# Side-chain substitutions in a minibinder for a helix-turn-helix domain-containing protein

The target was a helix-turn-helix domain-containing protein from Micrococcales: MTDSTITVTAKRWTHGWELHIGSEDVTQVGSLAHADQQIRDYLDTMDPDVDHSQWTINLVPDQGYEEISQARQARREAEAAEALAAQKIRHVVHTMRHSRGYSITDTAALLGISRARVSQLEKGTDDLVA

The starting design was a 92-residue minibinder: MDEEKIKIAARFYNRQFKSFRDWDLSDPKERRIVSYIMKKMLRRSIKSLPKELAKELIKELKKLAAKIGKDGYKELAEFLLEQIEEAEKELQ

Modelled complex:
């Protein structure tokens, strides 16, 4: 199992961006909108026996990297917190509906969500164990 | 599979060559940047391929540069051919 991530540093210049792929490899694009494809094509050209289509390309500027890293970390933490909250609300719905016997209507009222949402959470809880 | 490697590389270099069409190669600073990038990429390509594939790639790159000239970018085409021919000498 390979979860390949490559960090590419983008350096601004007159007509676009130098793309520094590690310490010895360089290419360029006119716009960062094309950077992912250029980097994948570069890798496929220079290392053709490896399939790079599933690699994650982490494109960073040569300035402001720490701020971008902090923002990305904050996003990851928010996503994890959101997943945990969803897990907790599914558990509460299960407890109210099946352990305490509350109706869908009463469960929705207590949680401040719609009856449809309570029903959705009940139907989607079977994968809690994995 | 060897033919696919050349197609992949040709697509990559074609995009690269076309990206230089808006550059002013009479400006020494811009010329130096293109030369730097082209030299590094060509050396990397030659090192990563068996000699016979590198020869075939060189042949394809010359065709791409000629097409750039046919499309009206004669100065760029001549400059690209110089870079390709320099890399070809290093292959031998």
């Amino acid at each position: 199992m390979t979860d390949s991530t490559i960090t590419v540093t983008a350096k601004r210049w007159t007509h676009g961006w130098e793309l520094h792929i590690g310490s010895e490899d360089v290419t360029q694009v006119g716009s960062l909108a094309h950077a992912d494809q250029q980097i994948r094509d570069y890798l496929d050209t220079m290392d053709p026996d490896v399939d790079h289509s599933q690699w994650t390309i982490n494109l960073v500027p040569d300035q402001g990297y720490e701020e971008i890293s902090q923002a990305r970390q904050a996003r990851r933490e928010a996503e994890a917190a959101e997943a945990l909250a969803a897990q907790k609300i599914r558990h509460v719905v299960h407890t109210m509906r099946h352990s305490r016997g509350y109706s869908i209507t009463d469960t929705a009222a207590l949680l401040g969500i719609s009856r449809a949402r309570v029903s959705q959470l009940e139907k989607g809880t079977d994968d809690l164990v994995a | 599979m060897d033919e696919e490697k050349i197609k992949i590389a040709a697509r990559f270099y074609n995009r690269q060559f076309k990206s230089f069409r808006d550059w002013d190669l009479s400006d020494p600073k811009e010329r130096r940047i293109v030369s730097y990038i082209m030299k590094k990429m060509l050396r990397r390509s030659i090192k990563s391929l068996p000699k016979e594939l590198a020869k075939e790639l060189i042949k394809e790159l010359k065709k791409l540069a000629a097409k750039i000239g046919k499309d009206g970018y004669k100065e760029l085409a001549e400059f690209l051919l110089e870079q390709i021919e320099e890399a070809e000498k290093e292959l031998q």

The binder's first helix lay against the target's helical residues Gln38 to Thr45. Its second helix crossed the target strand from Asp25 to Gln28, and the connecting loop met target Trp13 and His15.

All structures and outcomes here are computed predictions, which real binding may not follow. Each step made substitutions in the working design, the best binder so far, and was compared with it.

## 1. Positions 8, 13 and 20

Substituting Ile8 to Glu, Tyr13 to Ile and Phe20 to Ala left predicted affinity about the same. Binder Ile8 and Tyr13 had only grazed the target helix, while Phe20 had rested on target Gln28. No replacement made steady contact, but binder Trp23 now reached Gln28, perhaps compensating. The starting design was retained.

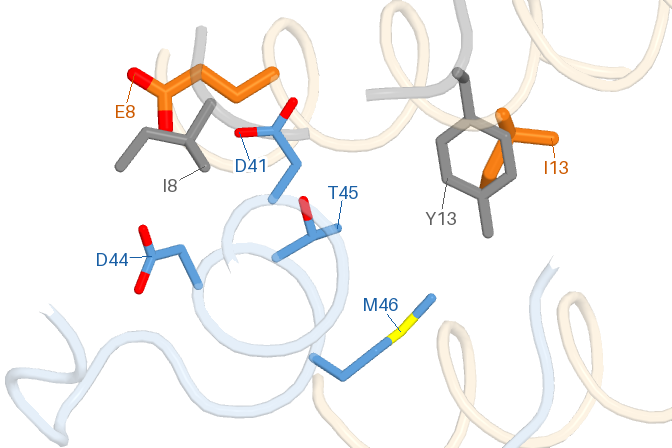
Ile8 to Glu and Tyr13 to Ile, with old side chains gray, new ones orange, and target Asp41, Asp44, Thr45 and Met46 blue. The close-ups each come from a single predicted structure, whose polar contacts are dashed; some don't hold up in repeat predictions, and the text doesn't count them.

## 2. Positions 11, 23 and 45

With Arg11 to Leu, Trp23 to His and Ser45 to Val, the design was less likely to bind, by the model, and was dropped. It had no reliable placement on the target. Binder Arg11 and Ser45 had been marginal, whereas Trp23 had packed against target Trp13 and His15, making the smaller, more polar histidine a plausible but unproven cause.

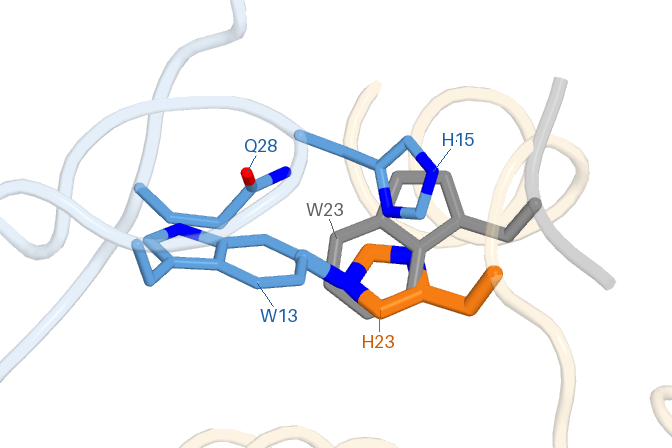
Trp23 to His beside target Trp13, His15 and Gln28.

## 3. Positions 12 and 13

Predicted affinity fell with Phe12 to Thr and Tyr13 to Leu, and the pair was discarded. The binder's position became uncertain. Its Phe12 had lain across target Gln38, Asp41 and Tyr42, a surface that threonine was probably too short to cover, although the leucine may also have contributed.

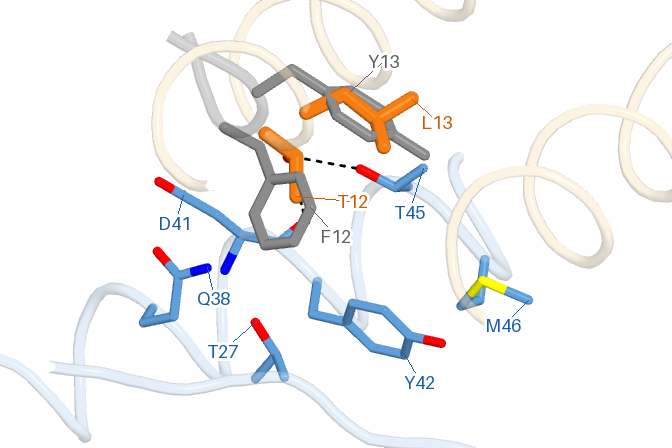
Phe12 to Thr and Tyr13 to Leu near target Gln38, Asp41, Tyr42 and Thr45.

## 4. Positions 9 and 44

Ala9 to Thr with Arg44 to Tyr was expected to give a much weaker binder and was rejected. No dependable complex emerged. Binder Arg44 had formed a salt bridge with target Asp25 and a hydrogen bond to the Met46 backbone. Tyrosine lacks the charge for that bridge, and threonine may have crowded target Thr45, where Ala9 had packed.

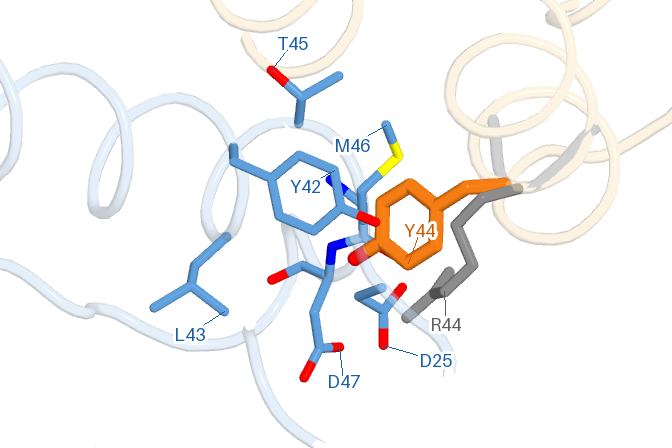
Arg44 to Tyr, overlaid on the earlier design's pose, near target Asp25, Met46 and Asp47.

## 5. Position 13

Tyr13 to Arg alone lowered predicted affinity sharply and was not kept. The model could no longer place the binder confidently. The tyrosine had only brushed target Thr45 and Met46, so its contacts did not explain so large a loss.

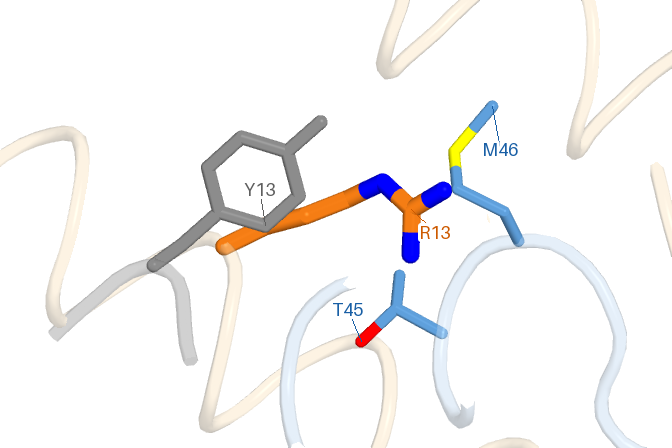
Tyr13 to Arg near target Thr45 and Met46.

## 6. Position 13

Tyr13 to Trp made binding less likely, by the model, and was also dropped. Again the placement was unreliable, so an aromatic ring was not enough. Since isoleucine had been tolerated in step 1, long or bulky replacements may have fitted poorly here.

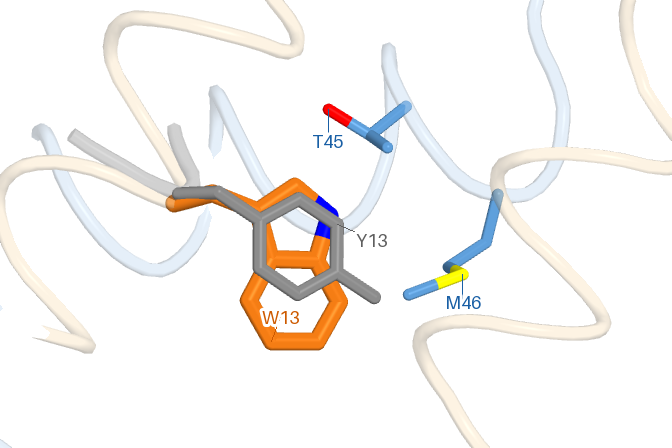
Tyr13 to Trp near target Thr45 and Met46.

## 7. Position 12

Phe12 to Ile was expected to make a weaker binder, and phenylalanine stayed. The complex became uncertain even though the side chain remained hydrophobic. This suggested that packing against target Gln38, Asp41 and Tyr42 depended on the reach and flat face of a ring.

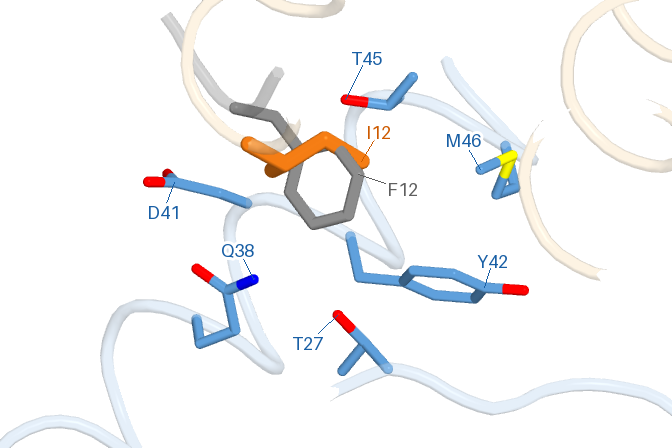
Phe12 to Ile beside target Gln38, Asp41 and Tyr42.

## 8. Positions 30 and 36

Predicted affinity held steady after Glu30 to Lys and Tyr36 to Phe, which were not adopted. Lysine lost the glutamate's hydrogen bond to target His15 but still packed there, and phenylalanine lay on target Val26 as tyrosine had. Neither that bond nor the hydroxyl appeared essential.

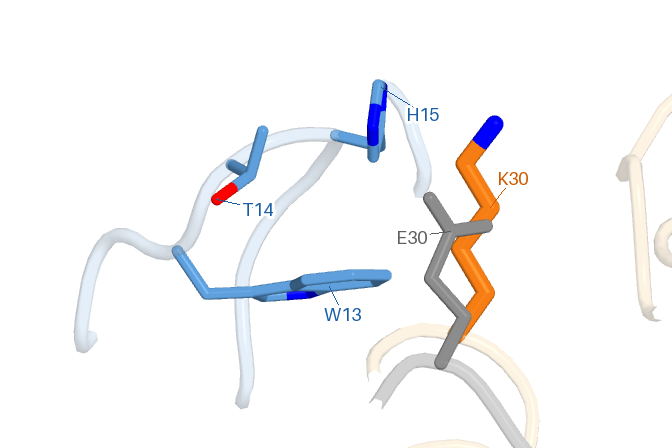
Glu30 to Lys beside target Trp13, Thr14 and His15.

## 9. Positions 15, 16 and 23

Arg15 to Lys, Gln16 to Leu and Trp23 to Tyr left the design about as likely to bind, by the model, and were set aside. Lysine preserved the salt bridge to target Asp41. Leucine still packed on target Gln28 but could not hydrogen-bond to Thr27. Tyrosine stayed on target Trp13, exchanging His15 packing for a hydrogen bond to Gln28.

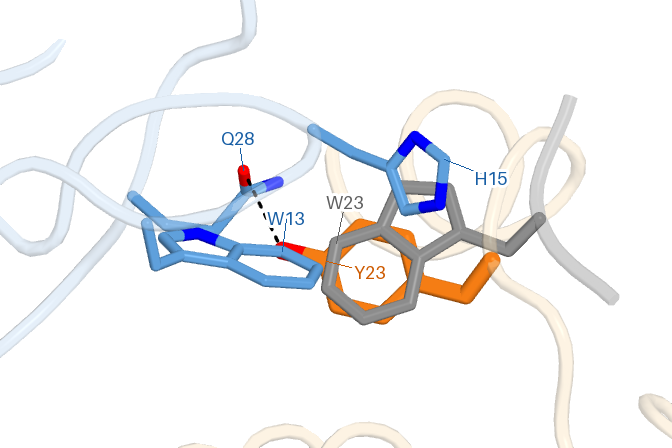
Trp23 to Tyr beside target Trp13, His15 and Gln28.

## 10. Position 33

Ile33 to Phe raised predicted affinity greatly, and the variant became the working design. Isoleucine had packed only on target Trp13, whereas phenylalanine also reached Glu18 and Gln28. The broader ring probably filled space between the target's loop and strands, outweighing binder Phe20's lost contact with Gln28.

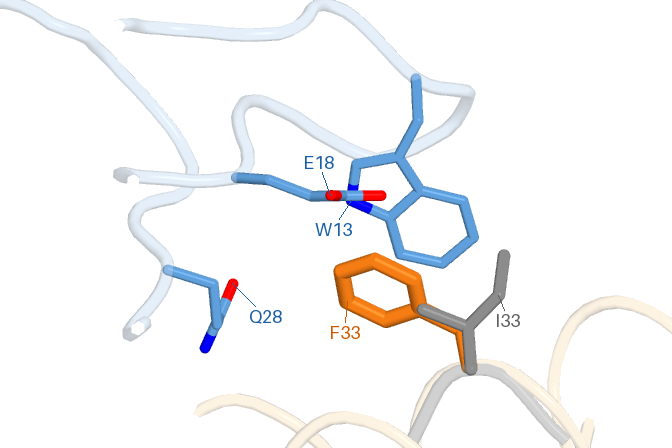
Ile33 to Phe among target Trp13, Glu18 and Gln28.

## 11. Positions 15 and 23

Arg15 to Lys with Trp23 to Leu was expected to give a stronger binder, and both were carried forward. Lysine kept the salt bridge to target Asp41, without arginine's hydrogen bond to Gln38. Leucine maintained packing on target Trp13 and His15, and binder Phe20 returned to Gln28. The smaller leucine may have fitted better alongside Phe33, but neither substitution was tested alone.

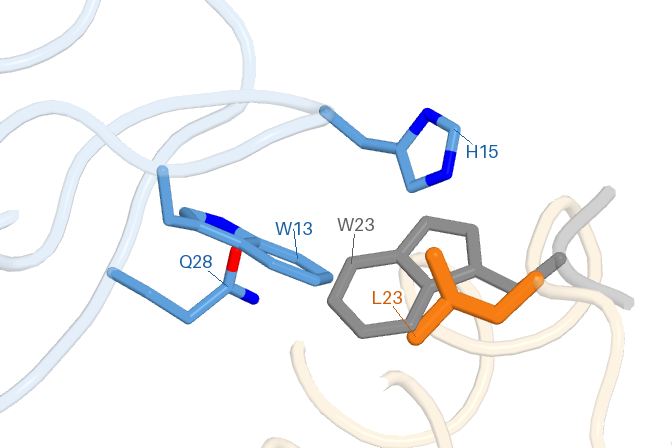
Trp23 to Leu beside target Trp13, His15 and Gln28.

## 12. Positions 27, 41 and 56

Predicted affinity rose with Asp27 to Asn, Met41 to Glu and Glu56 to Gln, and all three entered the working design. Binder Glu41 packed on target Thr27, as methionine had, and added a hydrogen bond to it. The other two made no lasting contact, though removing their negative charges may have helped near this acidic target. The credit could not be divided.

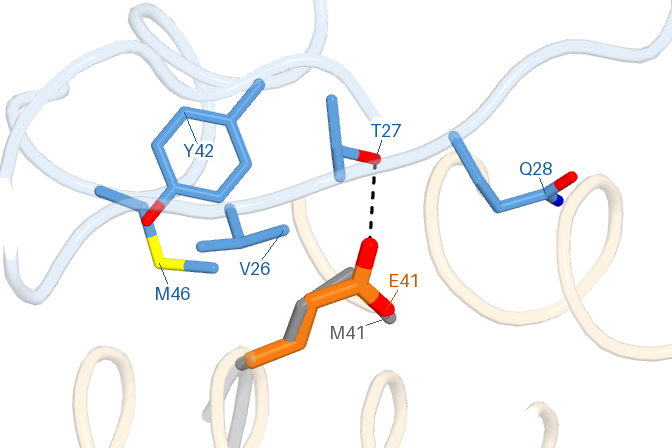
Met41 to Glu near target Val26, Thr27, Tyr42 and Met46.

## 13. Positions 23, 33 and 40

Leu23 to Met, Phe33 to Ala and Lys40 to Ile made the design far less likely to bind, by the model, and were rejected. Methionine left target Trp13 and only skimmed His15. Alanine touched Trp13 but fell short of Glu18 and Gln28. Isoleucine packed on target Asp25 and Val26 but lost lysine's salt bridge to Glu24. Given step 10, losing the ring probably contributed.

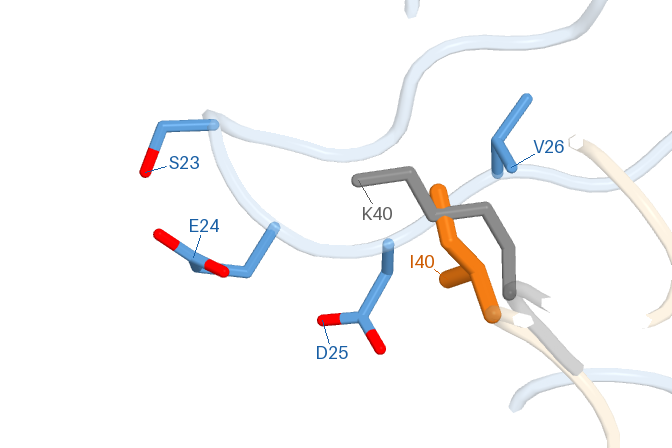
Lys40 to Ile near target Glu24, Asp25 and Val26.

## 14. Position 29

Lys29 to Glu made little difference to predicted affinity, so lysine remained. Both residues hydrogen-bonded to target Thr14, and glutamate also touched Trp13. The sign of the charge seemed unimportant here.

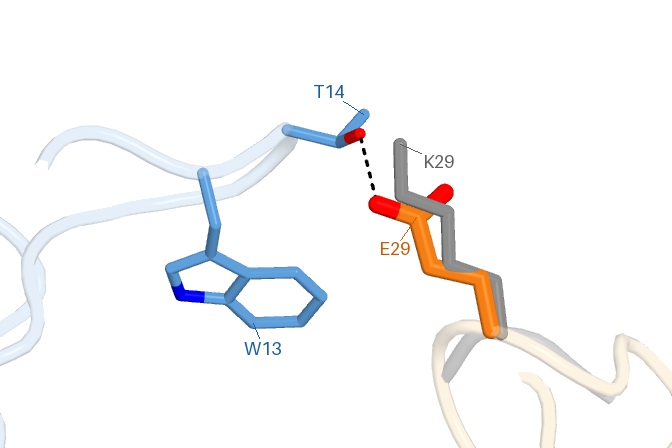
Lys29 to Glu beside target Trp13 and Thr14.

## 15. Positions 8 and 45

A weaker binder was expected from Ile8 to Thr with Ser45 to Ala, and neither was kept. Threonine still skirted target Asp44 and Thr45, and alanine still packed on target Met46. Binder Ser48 gained a hydrogen bond to the Met46 backbone, while binder Gln16 lost its bond to Thr27. That loss had been tolerated in step 9, leaving the decline without a clear explanation.

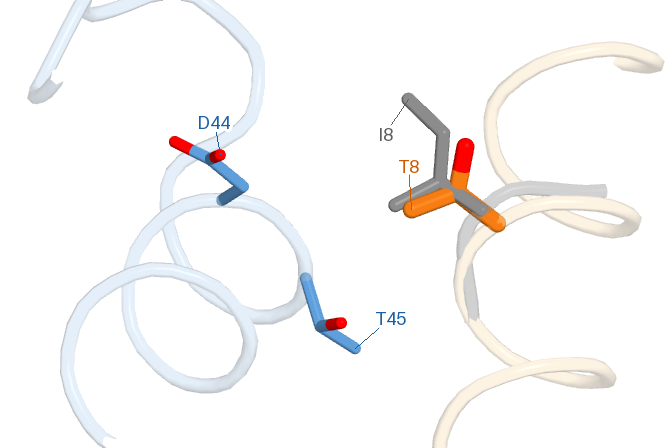
Ile8 to Thr near target Asp44 and Thr45.

## 16. Positions 21, 52 and 69

After Arg21 to Ala, Glu52 to Asp and Gly69 to Ala, predicted affinity was essentially unchanged, and the working design stood. None of these positions steadily touched the target before or after, consistent with their small effect.

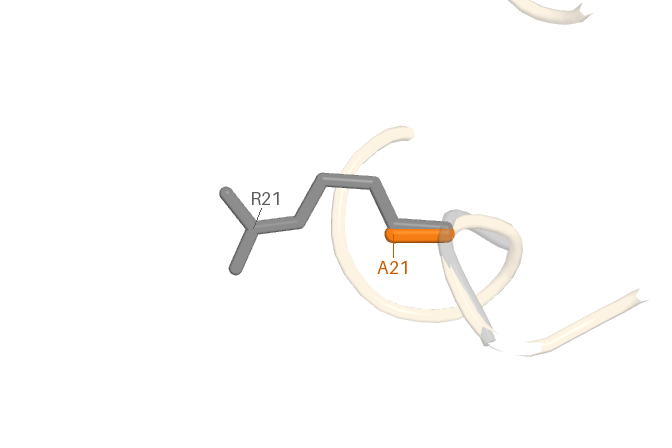
Arg21 to Ala, with no target residue close enough to be drawn.

## 17. Positions 12 and 29

Phe12 to Tyr with Lys29 to Gln was expected to bind about equally well and was not taken forward. Tyrosine preserved the ring's packing on target Asp41, Tyr42 and Thr45. It gained a hydrogen bond to target Thr27 as binder Gln16 lost one, possibly an even exchange. The new glutamine kept the bond to target Thr14.

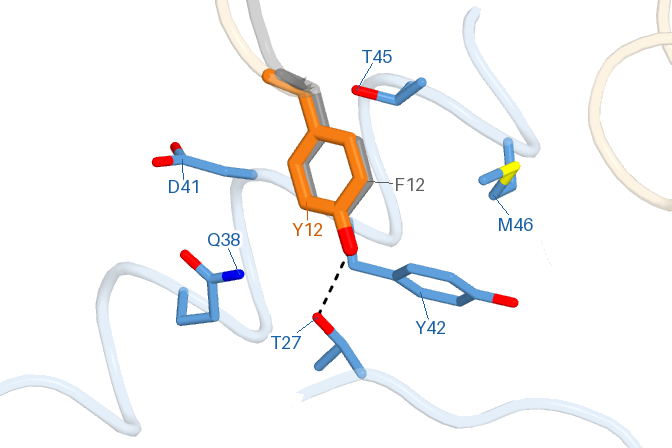
Phe12 to Tyr near target Thr27, Asp41, Tyr42 and Thr45.

## 18. Positions 37, 41 and 44

Predicted affinity fell steeply with Ile37 to Phe, Glu41 to Arg and Arg44 to Lys, and the variant was discarded. It had no convincing bound arrangement. Binder Ile37 had packed on target Gln28, Glu41 had hydrogen-bonded to Thr27, and Arg44 had bridged Asp25 and Asp47. The larger residues may have crowded the strand, or lysine may have failed to span both aspartates as arginine's broad tip could.

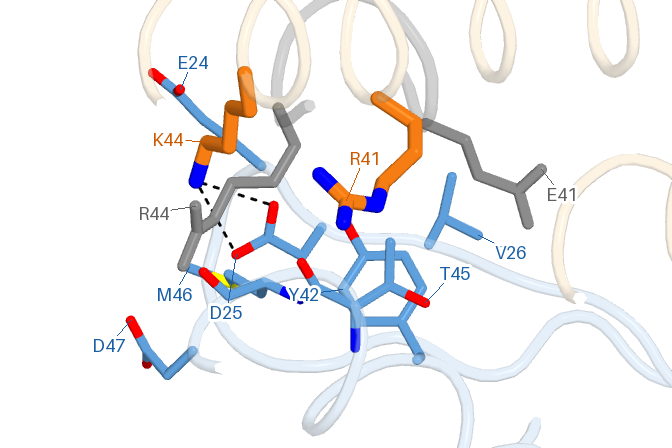
Glu41 to Arg and Arg44 to Lys near target Asp25, Tyr42, Met46 and Asp47.

## The resulting design and what the target favored

The best design came from step 12 and was expected to be a much stronger binder than the starting one. It carried Arg15 to Lys, Trp23 to Leu, Asp27 to Asn, Ile33 to Phe, Met41 to Glu and Glu56 to Gln.

Its sequence was: MDEEKIKIAARFYNKQFKSFRDLDLSNPKERRFVSYIMKKELRRSIKSLPKELAKQLIKELKKLAAKIGKDGYKELAEFLLEQIEEAEKELQ

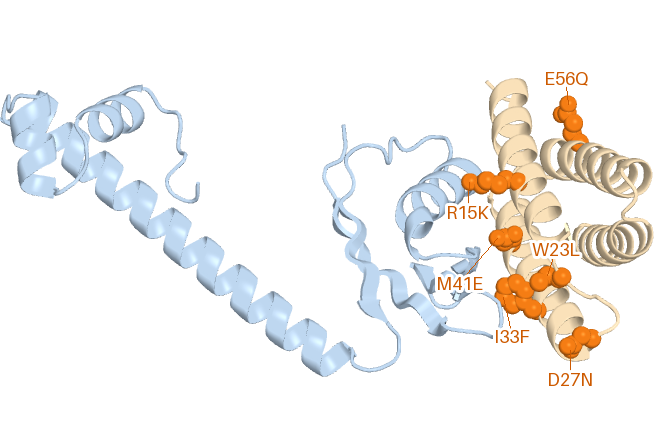
The final complex, with the target pale blue, the binder pale orange and the substituted side chains as orange spheres.

The predictions favored aromatic rings at two binder positions: phenylalanine at 33, against target Trp13, Glu18 and Gln28, and phenylalanine or tyrosine at 12, against the target helix. Leucine at 23 suited target Trp13 and His15, and Ile37 rested on Gln28.

Around this packing, the preferred design met the target's acidic residues with positive charges: binder Lys5 with Asp49, Lys15 with Asp41, Lys40 with Glu24, and Arg44 with Asp25 and Asp47. Binder Glu41 and Gln16 supplied hydrogen bonds to target Thr27, while position 29 accepted varied polar side chains.

The predictions argued against smaller, non-aromatic residues at binder positions 12 and 33, and against arginine or tryptophan at 13. Replacing Arg44 also looked unfavorable, although it was only ever changed alongside other residues.